Q: The target is the small subunit of bacterial anthranilate 1,2-dioxygenase: MMGLPTLEQMQLQHAAAQVNALHAELIDDDRLEEWPDLFEENCRYSVISAENHNRSLNLAAVFCDSRGMLVDRIVSLRRANIFPAHSYRHILGPTRVKSTSGQIVTTQTNYVVLMTRNDGQTSIYNSGKYVDEIDVSGAAPRFLSKTAIFDTHLIDTMMVRPI

The starting minibinder is: EAKGLVNIYKSSKGKWYLEVQIRKDNKLIFFNIEISSKDLSKEEMIDLLLEKVKEKGDKEAEKILEKAKEKGGLFLPSEKSAEVFIEVAKELN

Computed backbone of the complex, before any changes:
């Protein structure tokens, strides 16, 4: 059971929520070239099914171990010409601070990614939770790590955009 | 609709990974296969993949890799060749 937050706890939660909101905004608005700037240079970004995650399996759907690797994924997406046209809309739950260690905040945030295809139909593409480590030491919060743990078993199209 | 997606990425540790997505029975299956070759350039990695793909005889996969070499980047296949890329990556693992 959690008591009332201190001002510092409120500020940390707000900073974490803001970077997660910006993560969703950049992706949904197709501002993908800006998206890697939300991460530390020596970051980690993983997308993994809940089943594989719970089994501690090394079977991530998407894996990046640096900002450079995130940039490379965006470049590949922009050069690729083989995927159905679509757009995303992230819906985020509240960002809950699970713990802090120095200037690193560990958080959990539920998410739903809606997808709209050319026929105008909107469906649930992917849902799950982010487990993040967010560095709040600088002028702006940045992800040290983001792990998207998804529950969705029937994924409609190839996963080409960040989750 | 595409039945597969293939990409190649170099990690910060200098290791190459082949990412493959394949749709089977309406389920999307993901592979991220580490390739044991050390410190290859992207062009050298593409040349190695091309050599192995030629041994498999998949002309679509060859064409994709040749296009990637010309463009300086790896493009994703849209067809059945994704399984050939998985086999090649496992042989190079």
């Amino acid at each position: 059971m959690m008591g009332l937050p201190t001002l510092e706890q409120m500020q940390l939660q707000h900073a974490a929520a803001q970077v997660n909101a910006l993560h969703a905004e950049l992706i949904d608005d197709d501002r993908l070239e800006e998206w890697p700037d939300l991460f530390e240079e020596n970051c980690r970004y993983s997308v993994i099914s809940a089943e594989n995650h719970n089994r501690s399996l090394n079977l991530a759907a998407v894996f990046c171990d640096s900002r450079g690797m995130l940039v490379d994924r965006i470049v590949s997406l922009r050069r690729a010409n083989i995927f159905p046209a679509h757009s995303y809309r992230h819906i985020l739950g509240p960002t809950r601070v699970k713990s802090t260690s120095g200037q690193i905040v560990t958080t959990q945030t539920n998410y739903v990614v809606l997808m709209t295809r050319n026929d105008g139909q909107t469906s649930i593409y992917n849902s799950g939770k982010y487990v993040d480590e967010i560095d709040v030491s600088g002028a702006a919060p940045r992800f040290l790590s983001k792990t998207a743990i998804f529950d969705t078993h029937l994924i409609d199209t190839m996963m080409v955009r960040p989750i | 609709e595409a039945k597969g997606l293939v990409n190649i990425y170099k990690s910060s540790k200098g290791k190459w990974y082949l990412e493959v997505q394949i749709r089977k029975d309406n389920k999307l299956i993901f592979f991220n296969i580490e390739i044991s070759s050390k410190d290859l350039s992207k062009e050298e990695m593409i040349d190695l993949l091309l050599e192995k793909v030629k041994e498999k005889g998949d002309k679509e996969a060859e064409k994709i890799l040749e296009k990637a070499k010309e463009k300086g980047g790896l493009f994703l296949p849209s067809e059945k060749s994704a399984e050939v890329f998985i086999e090649v990556a496992k042989e190079l693992n």

A: Every structure and outcome here comes from comparing computed models, not from measurement.

Q: Assume Q21->T/F30->N/L76->F is introduced. Is binding predicted to drop?

A: Yes, sharply, and the variant cannot be placed reliably on the target. Originally, binder Q21 hydrogen-bonds to the target's M159 backbone, F30 rests against target A61, I155 and M159, and L76 grazes target I82. Shorter polar side chains at 21 and 30 probably cover this hydrophobic patch poorly.

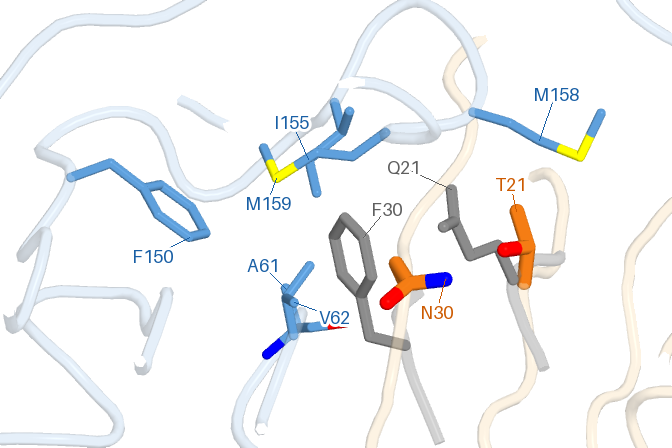
F30->N and Q21->T, old side chains gray and new ones orange, with target A61, I155 and M159 in blue. In every panel, a dashed line is a polar contact in that particular model; a bond that most other predictions lack is treated as absent in the text.

Q: Would E19->K/N32->V be considered affinity-maturing?

A: No, predicted affinity erodes badly, leaving no dependable bound model. Binder E19 forms a salt bridge with target R73, which lysine would likely repel. Valine's side chain also cannot reproduce N32's hydrogen bonds to the target backbone at A60 and A61.

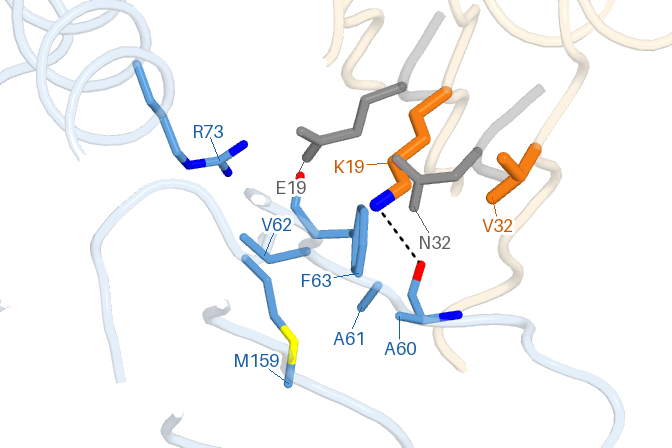
E19->K and N32->V with target A60, A61 and R73.

Q: What is the impact of Q21->Y/F30->Y on binding strength?

A: Predicted strength decreases greatly, and the binder's placement becomes uncertain. Both original residues lie against target M159, where bulkier replacements may not fit.

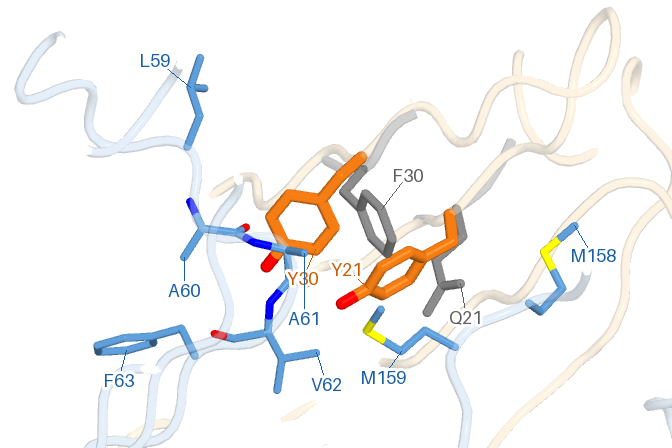
Q21->Y and F30->Y, overlaid on the earlier pose, near target A61, M158 and M159.

Q: Would G4->L/S12->G/N32->K be a step backward?

A: Yes, modelled binding worsens severely, with no convincing arrangement. Binder G4 only brushes target M158, but the other substitutions remove the hydroxyl that bonds to target D65 and the amide that bonds to target A60 and A61. Either loss could matter.

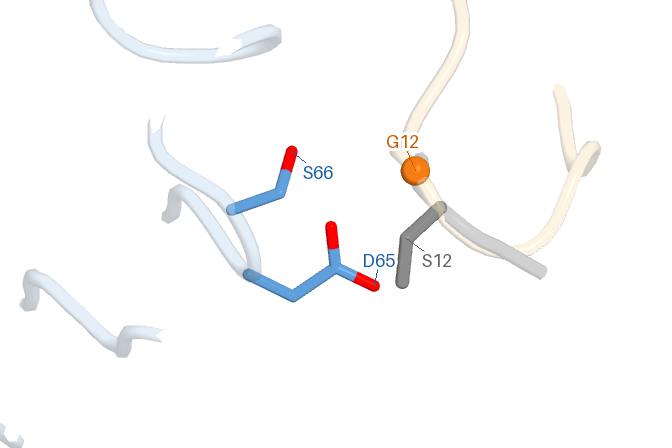
S12->G, overlaid on the earlier pose, beside target D65 and S66.

Q: How does Q21->E/K27->E/F75->M look for binding?

A: Very poor in the prediction. Binder E21 keeps the bond to target M159's backbone, but both it and F30 stop packing against that residue, perhaps because a charge suits the patch badly. Position 27 still grazes target H153, and 75 has no consistent contact either way.

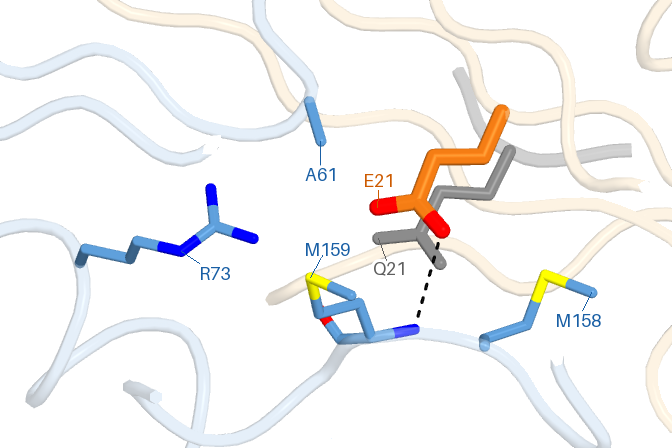
Q21->E with target R73, M158 and M159.

Q: Which direction does binding move with E19->Y/L28->Y?

A: Steeply downward, as computed, with no trustworthy complex. Tyrosine cannot replace the salt bridge to target R73, and it may be too large where binder L28 nestles against target I155 and M158.

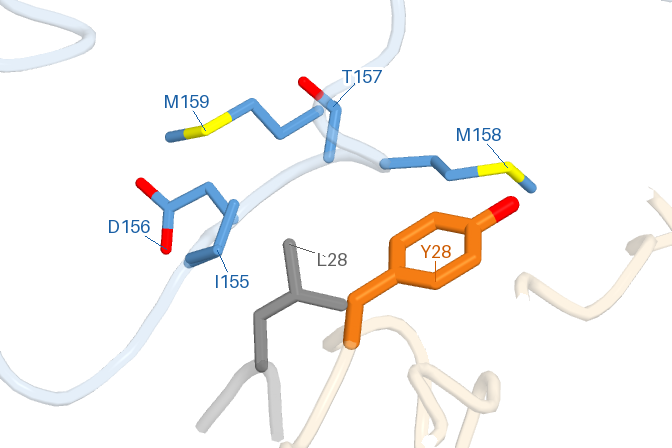
L28->Y with target I155 and M158.

Q: Suppose Y17->W/K27->F is introduced. Is binding predicted to drop?

A: Yes, by a lot. Binder position 17 still has no steady partner, while F27 packs against target H153 and L154, where lysine hardly reached. Binder R23 loses its bond to target I155, but other contacts appear, so the contacts don't readily explain the fall.

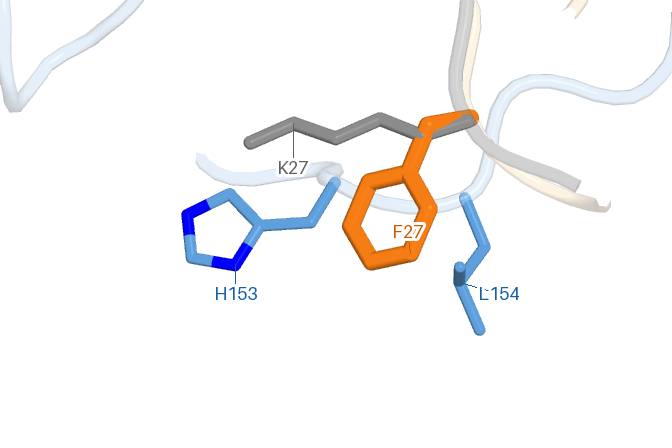
K27->F with target H153 and L154.

Q: Would S12->D/K67->G mature affinity?

A: No, expected affinity erodes. Binder position 12 trades its bonds to target D65 for bonds to S66 and G68, possibly because the two aspartates repel. Glycine at 67 gives up a faint contact with target N81.

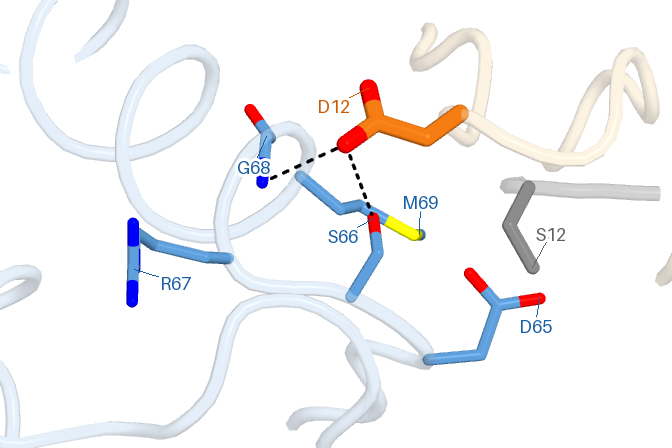
S12->D with target D65, S66 and G68.

Q: What does S11->G/R23->L/N26->G do to binding strength?

A: Predicted strength increases, so this replaces the start as the best design so far. Binder R23's hydrogen bonds to the target backbone at I155 and D156 give way to leucine packing against D156. Both glycines touch the target only lightly, like their predecessors, and binder Y17 now leans on target M69. Leucine may be cheaper to bury than arginine, and glycine may ease the neighboring turn, but no substitution is isolated.

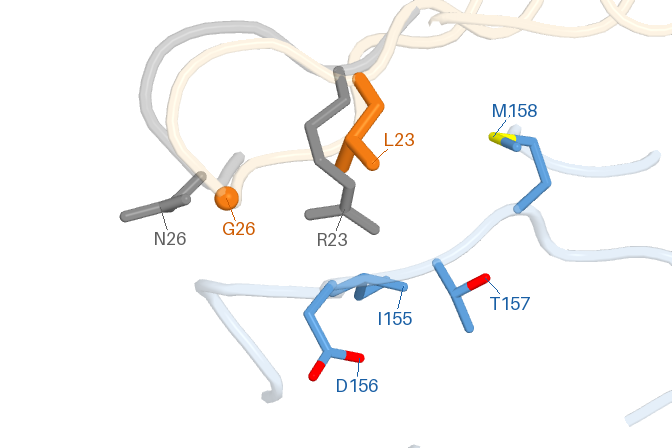
R23->L and N26->G with target I155 and D156.

Q: Would adding K27->R/F75->D to that design be a step backward?

A: Yes, modelled binding worsens greatly, and the binder shifts. In the best design so far, F75 packs against target I82 and K27 against target L154. Aspartate loses the first contact, plausibly because charge suits that nonpolar surface poorly, and arginine loosens the second.

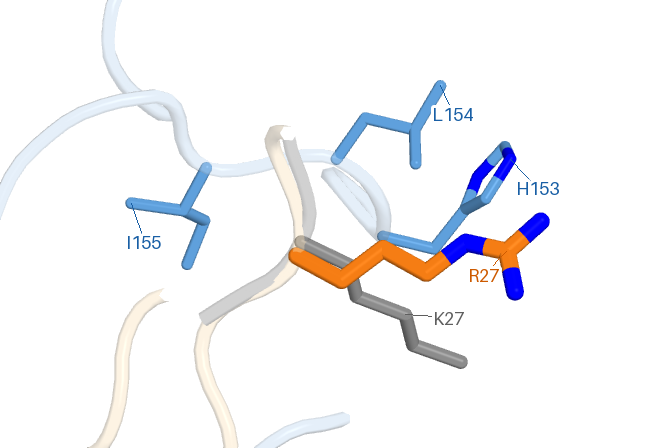
K27->R with target H153, L154 and I155.

Q: How does L5->F/Y9->F look?

A: Promising: predicted binding improves, and both substitutions carry forward. Binder F5 covers target M158 and V160, where leucine reached only M158. F9 keeps tyrosine's contacts with target M69, D72 and R73, while binder N7 and G73 gain hydrogen bonds to target S76. Broader hydrophobic coverage may help, though the two substitutions cannot be separated.

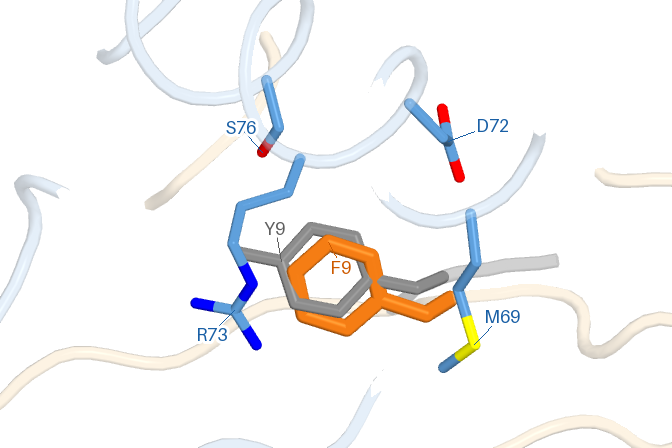
Y9->F with target M69, D72, R73 and S76.

Q: Which way does binding move with F9->Y/S12->G/E19->Q?

A: Far downward in the prediction. Binder position 9 keeps its partners, but G12 holds target D65 through its backbone alone, and Q19 replaces the salt bridge with hydrogen bonds to target R73 and F63. Weakening these polar anchors is a likely cause.

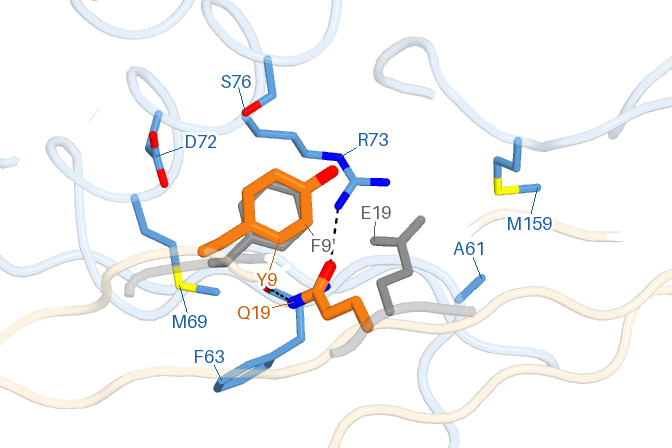
F9->Y and E19->Q with target F63, M69 and R73.

Q: Assume N32->T/F75->I is introduced. Is binding predicted to drop?

A: Yes, it is. Binder T32 bonds to target A60 and A61 and packs against F63, all only lightly touched by N32 in the best design so far. However, F75 spans target A80, I82, M158 and V160 and bonds to N81, whereas isoleucine retains only I82. That loss may outweigh the gain.

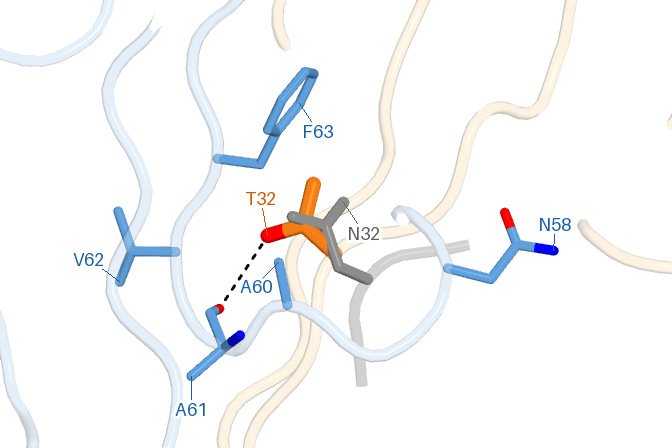
N32->T with target A60, A61 and F63.

Q: Would A2->F/K3->F/K69->Y count as affinity-maturing?

A: No, computed affinity falls steeply. Binder positions 2 and 3 previously skimmed target M158, and now only 3 does, while 69 remains without a stable partner. The binder shifts and its F30 loses target I155 and M159, suggesting that the added rings disturb existing packing.

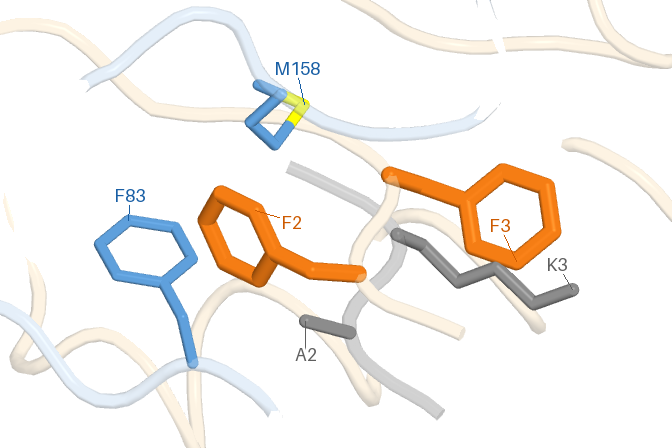
A2->F and K3->F with target F83 and M158.

Q: How does Y17->F/E70->K affect binding strength?

A: Predicted strength decreases. Binder F17 packs more closely than tyrosine, against target F63, D65 and M69, but position 70 loses its backbone bond to target R79. Nearby, binder G73 releases target S76, and F75 leaves target M158 and V160, which may explain the decline.

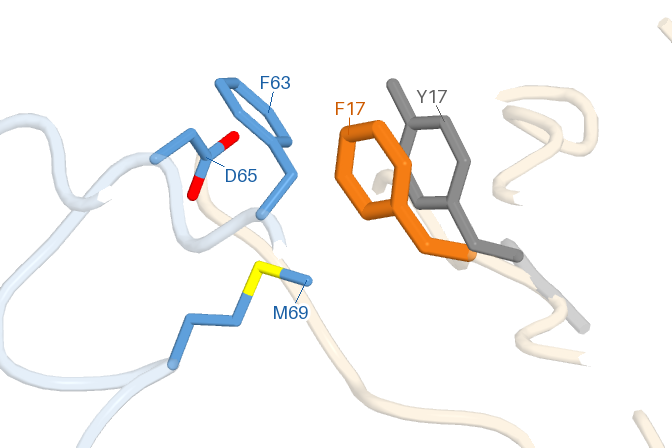
Y17->F with target F63, D65 and M69.

Q: Would F9->K/K27->S be a step backward?

A: No, it is a predicted step forward, and both substitutions stay. Binder K9 no longer packs against target D72 but keeps M69 and R73, and adds a hydrogen bond to the F63 backbone. Binder S27 keeps target L154 and bonds to the H153 backbone. Together these bonds may offset placing K9 near the target's positively charged R73.

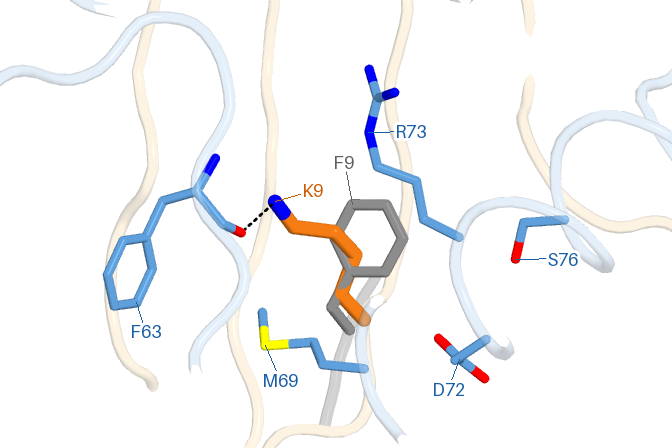
F9->K with target F63, M69 and R73.

Q: Which design is best overall?

A: The one carrying L5->F/Y9->K/S11->G/R23->L/N26->G/K27->S, with a confidently modelled interface and far better predicted binding than the start: EAKGFVNIKKGSKGKWYLEVQILKDGSLIFFNIEISSKDLSKEEMIDLLLEKVKEKGDKEAEKILEKAKEKGGLFLPSEKSAEVFIEVAKELN

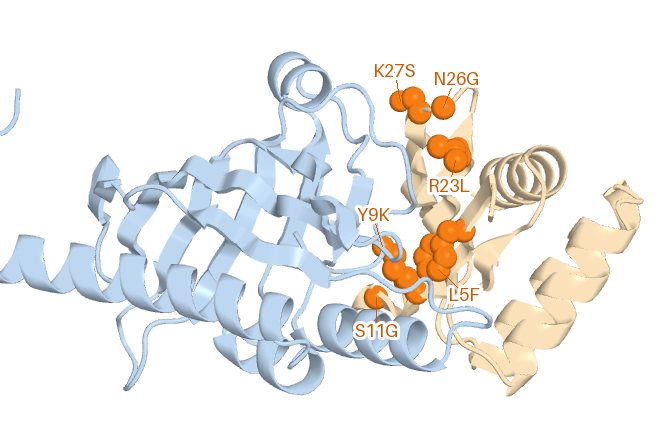
The final complex, target pale blue and binder pale orange, with side chains that differ from the start as orange spheres.

Q: What does this target want from a binder?

A: The predictions favor hydrophobic cover for the target's I155 to V160 loop, supplied by binder F5, L28 and F30, with F75 also reaching target I82. Around that, they favor specific polar partners: negative E19 for target R73, the S12 hydroxyl for target D65, and the neutral amides of Q21 and N32 for the target backbone at M159, A60 and A61. Binder K9 and S27 add further bonds to the target backbone, and L23 rests on target D156.

Since substitutions come in groups, each preference is an inference. The predictions disfavor variants that remove the charge at 19, replace S12 or either amide, exchange the phenylalanines at 30 or 75, or add aromatic rings at peripheral positions 2, 3 and 27.